Nanobody mutants against a DUF1292 domain-containing protein from Eubacteriales

Target sequence: MEEYEVIRIPVSDGTEKEFAIMDTFTVEEKHYMAVSLIEEDEIQEGVYLYRYRDAEDGDIVVEQITEPAEYKRVSRAYEAR

Starting nanobody, numbered sequentially along the chain: QVQLVESGGGLVQAGGSLRLSCAASGSSFRSYVMGWYRQAPGKQRDFLAVINILGGTIYADSVKGRFTISRDNAKNTAYLQMNSLKVEDTAVYYCAARESNSGPEIYWGQGTQVTVSS

Predicted complex (target, then binder):
């Protein structure tokens, strides 16, 4: 099995969830990641797309893509990979 | 729950180079932010460099351009390449690991001595 980096991301219910980073890529000078949820040590089906940037402390700031046009553009870039 | 062991320290003349290694065992290395710090006698532990889980790096101004942090996830090892060493770089060098985007717990190695002679 392939090994993936794991990152914890706060979700809307106030908890943190673990995600496997499936891919990273750049669109129009912004950085994006494709992640899959990990539950009970298993990678779940489905991919979520986030924008990210490096934080000054070594963490990664993960941001939701809220603009529909941006999400569509990023989704197409991911699908072409 | 990661254990870290530094190596590669020693005595070197000013202007010389050393490469430090930090071998990790235990949990998944590739999901840790890895860092290097140093502590000279009577001083606080100083930040030097960090490399995140996606390869992004940050350096203290005092070592930028002279030191390079890197990682090899296949070998569970982080490195610090130190060039153009100065007497002021003499210290115990510590490897540190922290789970990315998690709480503040930092795992420390026991340190390796670097002594730079003039």
């Amino acid at each position: 099995m392939e090994e993936y980096e794991v990152i914890r991301i706060p979700v809307s219910d106030g908890t943190e969830k673990e995600f496997a980073i499936m891919d990273t890529f750049t669109v129009e000078e912004k950085h994006y990641m494709a992640v899959s949820l990990i539950e009970e040590d298993e990678i779940q089906e489905g991919v979520y797309l986030y924008r990210y940037r490096d934080a000054e402390d070594g963490d990664i700031v993960v941001e939701q893509i809220t603009e529909p046009a941006e999400y569509k553009r990023v989704s197409r870039a991911y699908e072409a990979r | 729950q990661v254990q870290l062991v530094e190596s590669g320290g020693g005595l070197v003349q000013a202007g010389g180079s050393l490469r430090l290694s930090c071998a990790a065992s235990g949990s998944s290395f590739r999901s840790y932010v890895m860092g290097w710090y140093r502590q000279a006698p009577g001083k606080q532990r100083d930040f030097l460099a960090v490399i995140n889980i996606l390869g992004g790096t940050i350096y203290a101004d005092s070592v930028k351009g002279r030191f390079t942090i890197s990682r090899d996830n296949a070998k569970n090892t982080a490195y610090l390449q130190m060039n153009s060493l100065k007497v002021e770089d003499t210290a115990v060098y510590y490897c540190a690991a922290r789970e990315s985007n998690s709480g503040p717990e930092i795992y420390w190695g026991q340190g390796t001595q670097v002594t730079v002679s003039s």

All structures and effects on binding described here are computed, and none has been tested experimentally.

1. The first mutant is S100->K + N101->H, in CDR3. Binder S100 only grazes target R8, G58 and D59, while N101 lies against target I7 and D59 and hydrogen-bonds with D59 and the I60 backbone. The model says the pair greatly weakens the interface. No reliable pose emerges, so neither mutation can be singled out, and the starting design remains the incumbent.

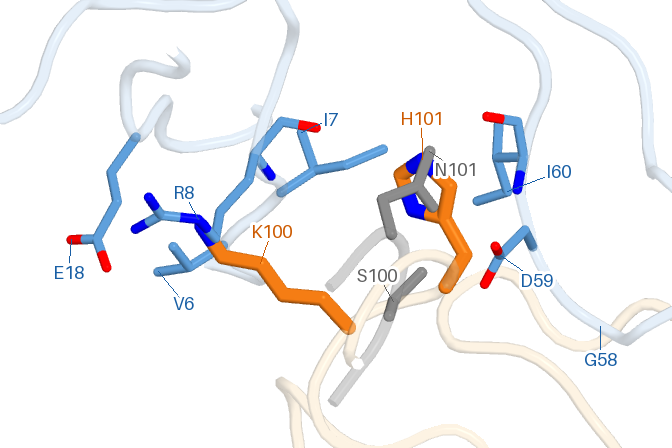
S100->K + N101->H overlaid on the earlier pose near target I7, R8, D59 and I60, with old side chains gray, new ones orange and target residues blue. Dashes in these pictures mark polar contacts in a single prediction; the discussion ignores those that don't recur across predictions.

2. I53->D + N101->V changes a CDR2 isoleucine that rests on target E5 and I60, along with the hydrogen-bonding asparagine. The prediction is that binding falls sharply. The complex has no dependable structure, but aspartate would put a negative charge beside target E5, and valine's side chain cannot hydrogen-bond.

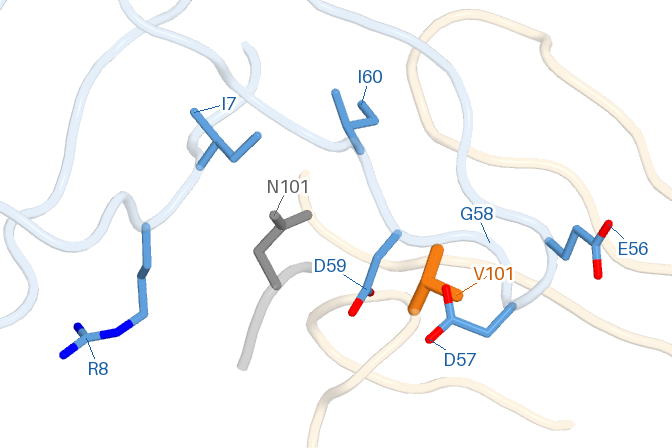
N101->V overlaid on the earlier pose near target I7, D59 and I60.

3. R98->K replaces a CDR3 arginine that forms a salt bridge with target D59 and a hydrogen bond to the D57 backbone. Introducing lysine is expected to raise binding, and this mutant becomes the incumbent. The salt bridge survives, and binder V33, I53 and E99 gain packing on target D59, I7 and R8 respectively, while some contacts with target V6 and G58 go. Perhaps the slimmer cation lets the loops settle differently.

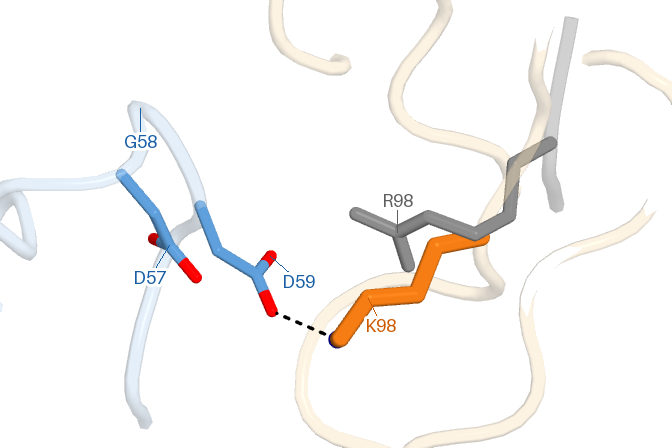
R98->K beside target D57, G58 and D59.

4. In S31->G + N101->I, the CDR1 serine touches target V6. Binder N101 now packs on target I7 and V62 and hydrogen-bonds with the R8 and V62 backbones, with further bonds from its own backbone to D59 and I60. The pair appears to impair predicted binding severely. No trustworthy pose results; the loss of the amide, the added flexibility of glycine, or both could be responsible.

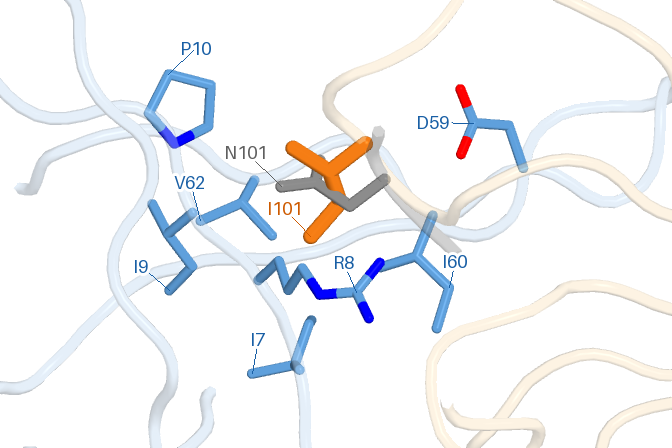
N101->I among target I7, R8, D59, I60 and V62.

5. E99->Y + N101->M alters the same asparagine and a CDR3 glutamate that forms a salt bridge with target R8. The computed verdict is strongly destabilizing for binding. Tyrosine still leans on target R8 and methionine on I7 and I60, but the salt bridge and the hydrogen bonds at 101 disappear. Packing seems a poor substitute for these polar interactions.

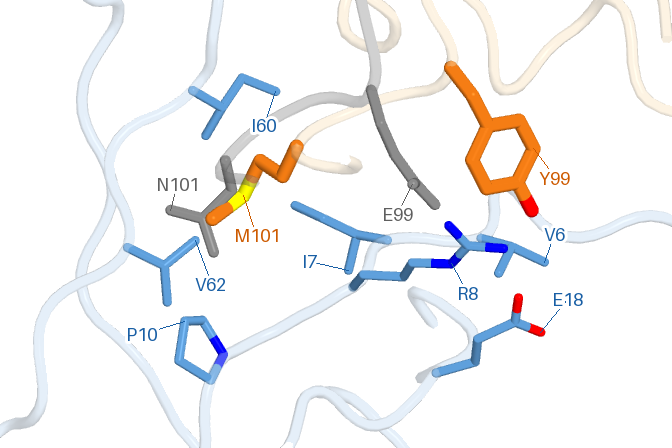
E99->Y + N101->M near target I7, R8 and I60.

6. S102->L + P104->K lies further along CDR3, where the serine hydrogen-bonds to target E16 and the proline makes no lasting contact. The model says this strengthens the interface, and both mutations pass into the incumbent. Leucine spreads across target R8, I9, P10 and E16, while lysine stays clear. The added nonpolar contact is the likely explanation, though an effect of K104 on loop shape or charge cannot be excluded.

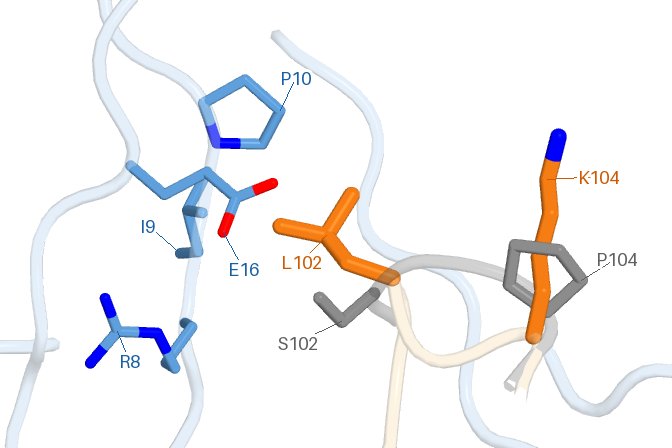
S102->L + P104->K with target R8, I9, P10 and E16.

7. E99->I + N101->H again changes the partner of target R8 and the asparagine that bridges the R8 and V62 backbones. The computed call is that binding is down. Isoleucine touches target R8 without a salt bridge. Histidine packs on target I7, V61 and V62 and keeps hydrogen bonds to D59 and V62, but not to R8 or I60, so it probably mimics asparagine only in part.

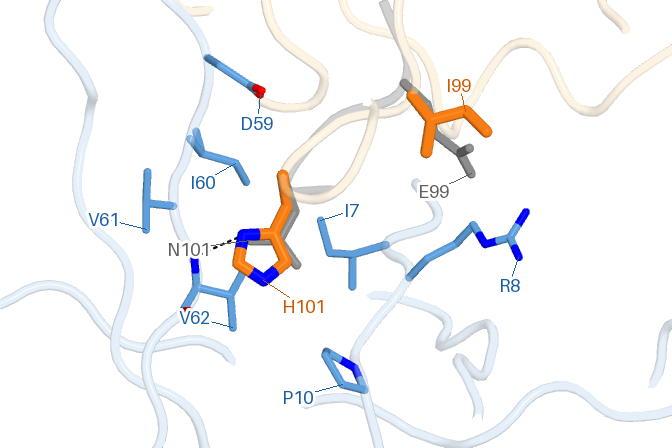
E99->I + N101->H near target I7, R8, V61 and V62.

8. K98->G + N101->K removes a lysine now paired with target D57 and D59 and puts one in place of the bridging asparagine. This is expected to lower binding drastically. The model cannot place the nanobody with confidence. Presumably a positive charge at 101 cannot stand in for both the salt bridges and the amide.

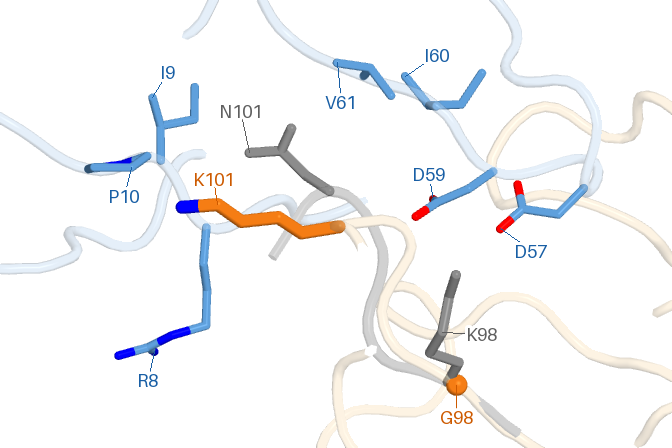
K98->G + N101->K overlaid on the earlier pose near target R8, D57, D59 and I60.

9. V50->L + N52->R enlarges two CDR2 residues. The valine just brushes target D57 and G58, and the asparagine hydrogen-bonds to the G58 backbone and rests on I60. The change appears to impair modelled binding badly. Both new side chains pack on target G58, and arginine gains a salt bridge with D54, but the G58 hydrogen bond and I60 contact at 52 are lost. There may be too little room for the extra bulk.

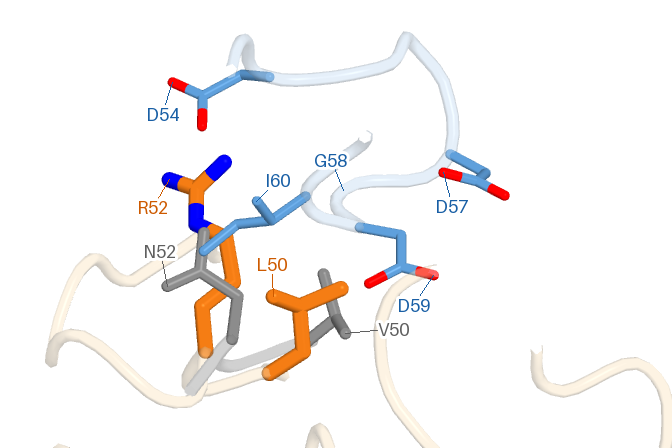
V50->L + N52->R near target D54, G58 and I60.

10. L102->H changes only the leucine covering target R8, I9, P10 and E16. The predicted verdict is a large destabilization of binding. Histidine packs on and hydrogen-bonds to target R8 but leaves the rest of the patch, and binder N52 loses its bond to target G58. New CDR1 contacts evidently do not compensate, suggesting that nonpolar coverage here is worth more than a hydrogen bond.

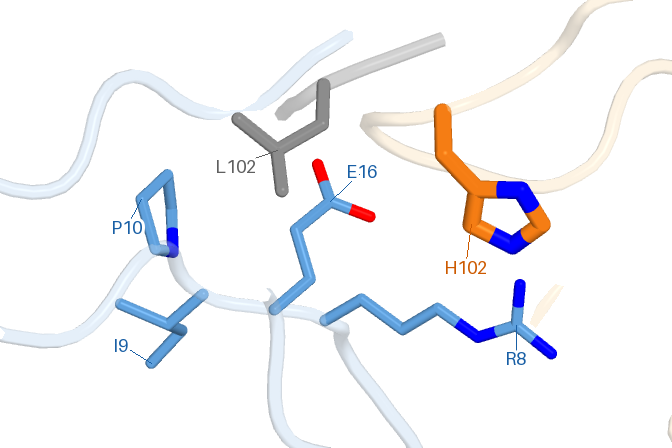
L102->H beside target R8, I9, P10 and E16.

11. L102->F sets an aromatic ring against the same patch. The model says it weakens the interface considerably. Phenylalanine reaches target R8, P10 and E16 but misses I9, and binder N52 again loses its bond to target G58. Hydrophobicity alone seems insufficient; leucine's branched shape probably fits where a flat ring does not.

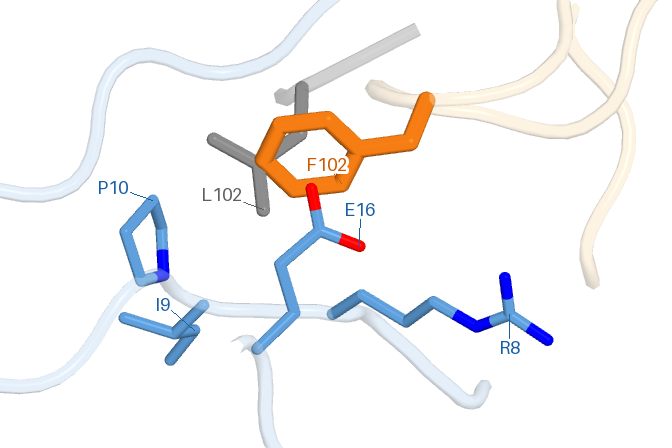
L102->F beside target R8, I9, P10 and E16.

12. L54->F + S100->E changes a CDR2 leucine nestled against target T24, Y52 and I60, and a serine now hydrogen-bonded to target D59. Here the call is a steep drop in predicted binding. With no credible pose to inspect, crowding by the ring and repulsion between glutamate and target D59 are both plausible causes.

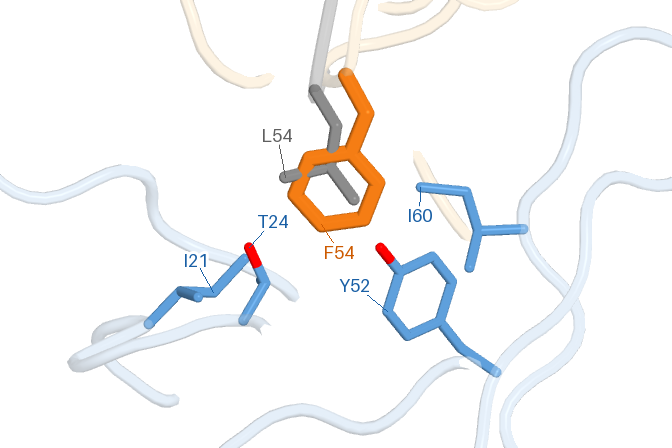
L54->F near target I21, T24, Y52 and I60.

13. N101->S shortens the residue bridging the target R8 and V62 backbones while keeping it polar. Introducing serine is predicted to lower binding greatly. It retains packing on target I7 and the backbone bond to D59, but loses R8, I60 and V62. This single mutation isolates the importance of N101, whose amide probably supplies a reach and bonding geometry that a hydroxyl lacks.

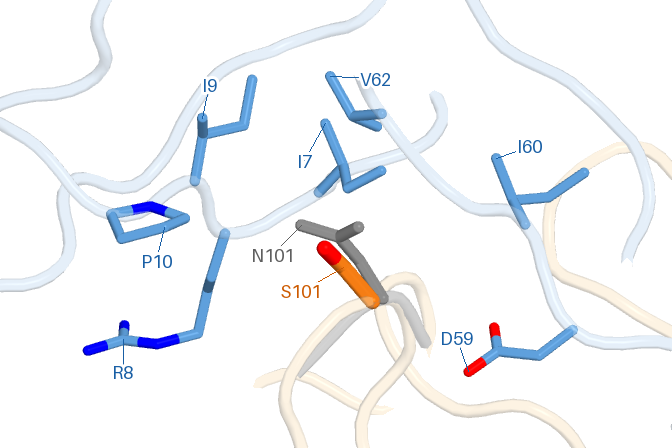
N101->S among target I7, R8, D59, I60 and V62.

14. N52->V + I58->H changes two CDR2 residues that meet target G58, the asparagine by a hydrogen bond and the isoleucine by packing. In the model, the pair appears to impair binding heavily. Docking becomes too uncertain to apportion blame, although valine's side chain could not replace that hydrogen bond.

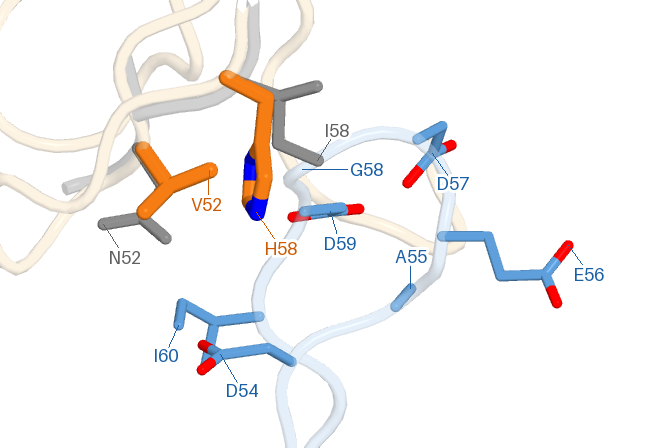
N52->V + I58->H overlaid on the earlier pose near target D57, G58 and I60.

15. S31->A + N101->Q trims the serine touching target V6 and lengthens the bridging asparagine by a methylene. The computed verdict is strongly destabilizing for binding. Alanine hardly reaches target V6. Glutamine packs on target I7, I60 and V62 and keeps the backbone bond to D59, but not the bonds to R8, I60 or V62. Its amide may sit too far out, though the alanine could also contribute.

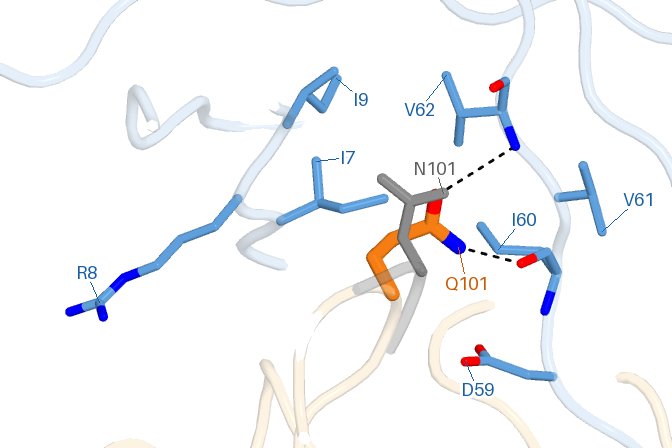
N101->Q among target I7, R8, I60 and V62.

16. S28->T + R30->T is in CDR1, where the serine has no persistent contact and the arginine forms a salt bridge with target E3. The model says the interface strengthens, making this the incumbent. Binder T28 packs on target V6, while T30 hydrogen-bonds to the Y4 backbone and pairs backbone to backbone with V6. Close contact with this strand may outweigh the lost salt bridge, but the two threonines' contributions cannot be separated.

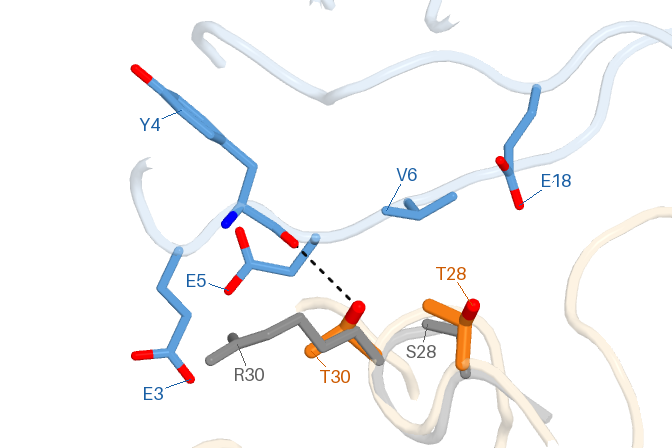
S28->T + R30->T alongside target E3, Y4 and V6.

17. L54->N puts a polar side chain of similar size against target T24, Y52 and I60. The call is much weaker predicted binding. Asparagine only skims that surface, and binder T30 loses its hydrogen bonds to target Y4 and V6. The leucine's nonpolar packing probably helps hold the neighboring loop in position too.

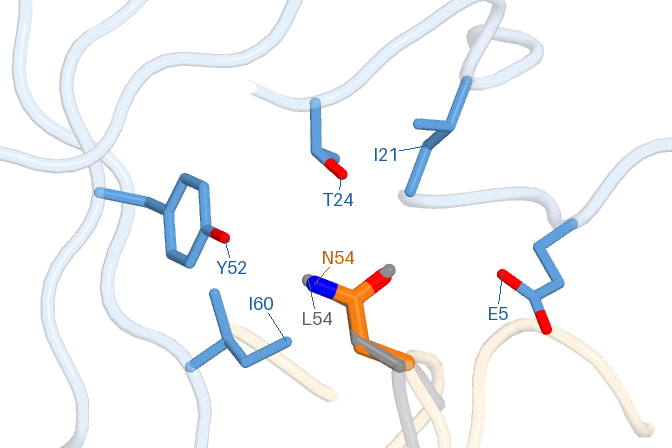
L54->N near target T24, Y52 and I60.

18. S100->R + L102->E replaces the serine bonded to target D59 and the leucine lying across target R8, I9, P10 and E16. The pair is expected to lower binding substantially. Arginine gains a salt bridge with target D59 and bonds to the R8 and I60 backbones, but glutamate makes only glancing contact with the like-charged E16, and CDR1 loses contacts with target Y4 and V6. Those losses apparently outweigh the gains; arginine's own effect is unresolved.

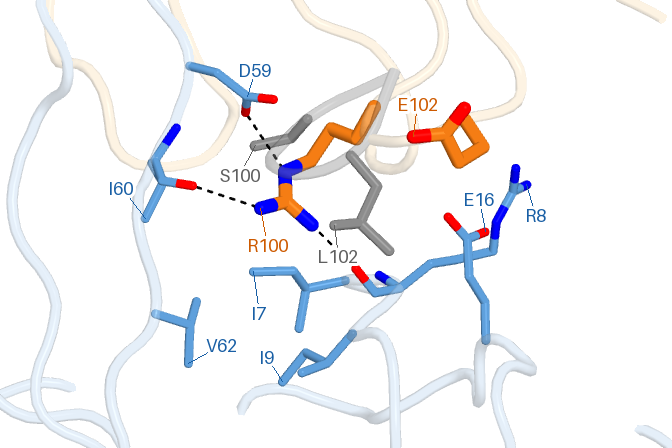
S100->R + L102->E near target R8, E16, D59 and I60.

The best design is mutant 16, which carries S28->T + R30->T + R98->K + S102->L + P104->K. It has a confidently modelled interface and is predicted to bind far better than the starting nanobody.

Final sequence: QVQLVESGGGLVQAGGSLRLSCAASGSTFTSYVMGWYRQAPGKQRDFLAVINILGGTIYADSVKGRFTISRDNAKNTAYLQMNSLKVEDTAVYYCAAKESNLGKEIYWGQGTQVTVSS

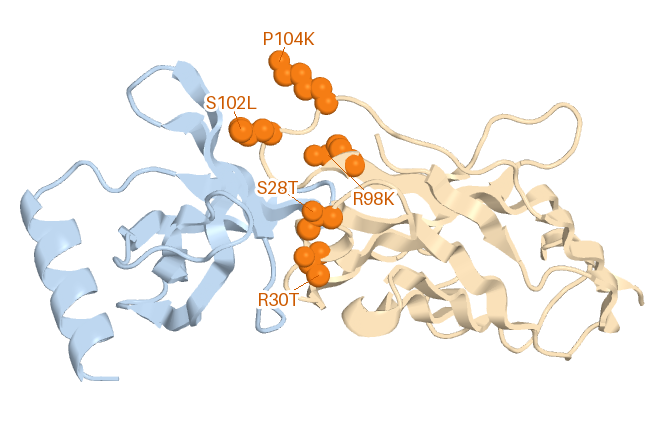
The final complex, with the target pale blue, the binder pale orange and side chains that differ from the start as orange spheres.

Against this target, the predictions favor hydrogen bonds to the backbone, flanked by well-fitted aliphatic side chains. Binder N101 is central, with an amide spanning the target R8 and V62 backbones; every mutant replacing it scores as a predicted loss, although only serine is tried alone. Leucine is favored at binder 102, over target R8, I9, P10 and E16, and at 54, against target T24, Y52 and I60. Lysine is preferred to arginine at 98, opposite target D59, and threonines at 28 and 30 together suit the stretch from target Y4 to V6. With less direct evidence, the models support keeping binder N52 at target G58, I53 at I7, E99 at R8 and S100 at D59.

They disfavor rings at 102, a polar residue at 54, and probably acidic side chains facing the target's carboxylates. Nor do they reliably reward an extra salt bridge when it comes at the cost of existing packing or hydrogen bonds to the backbone.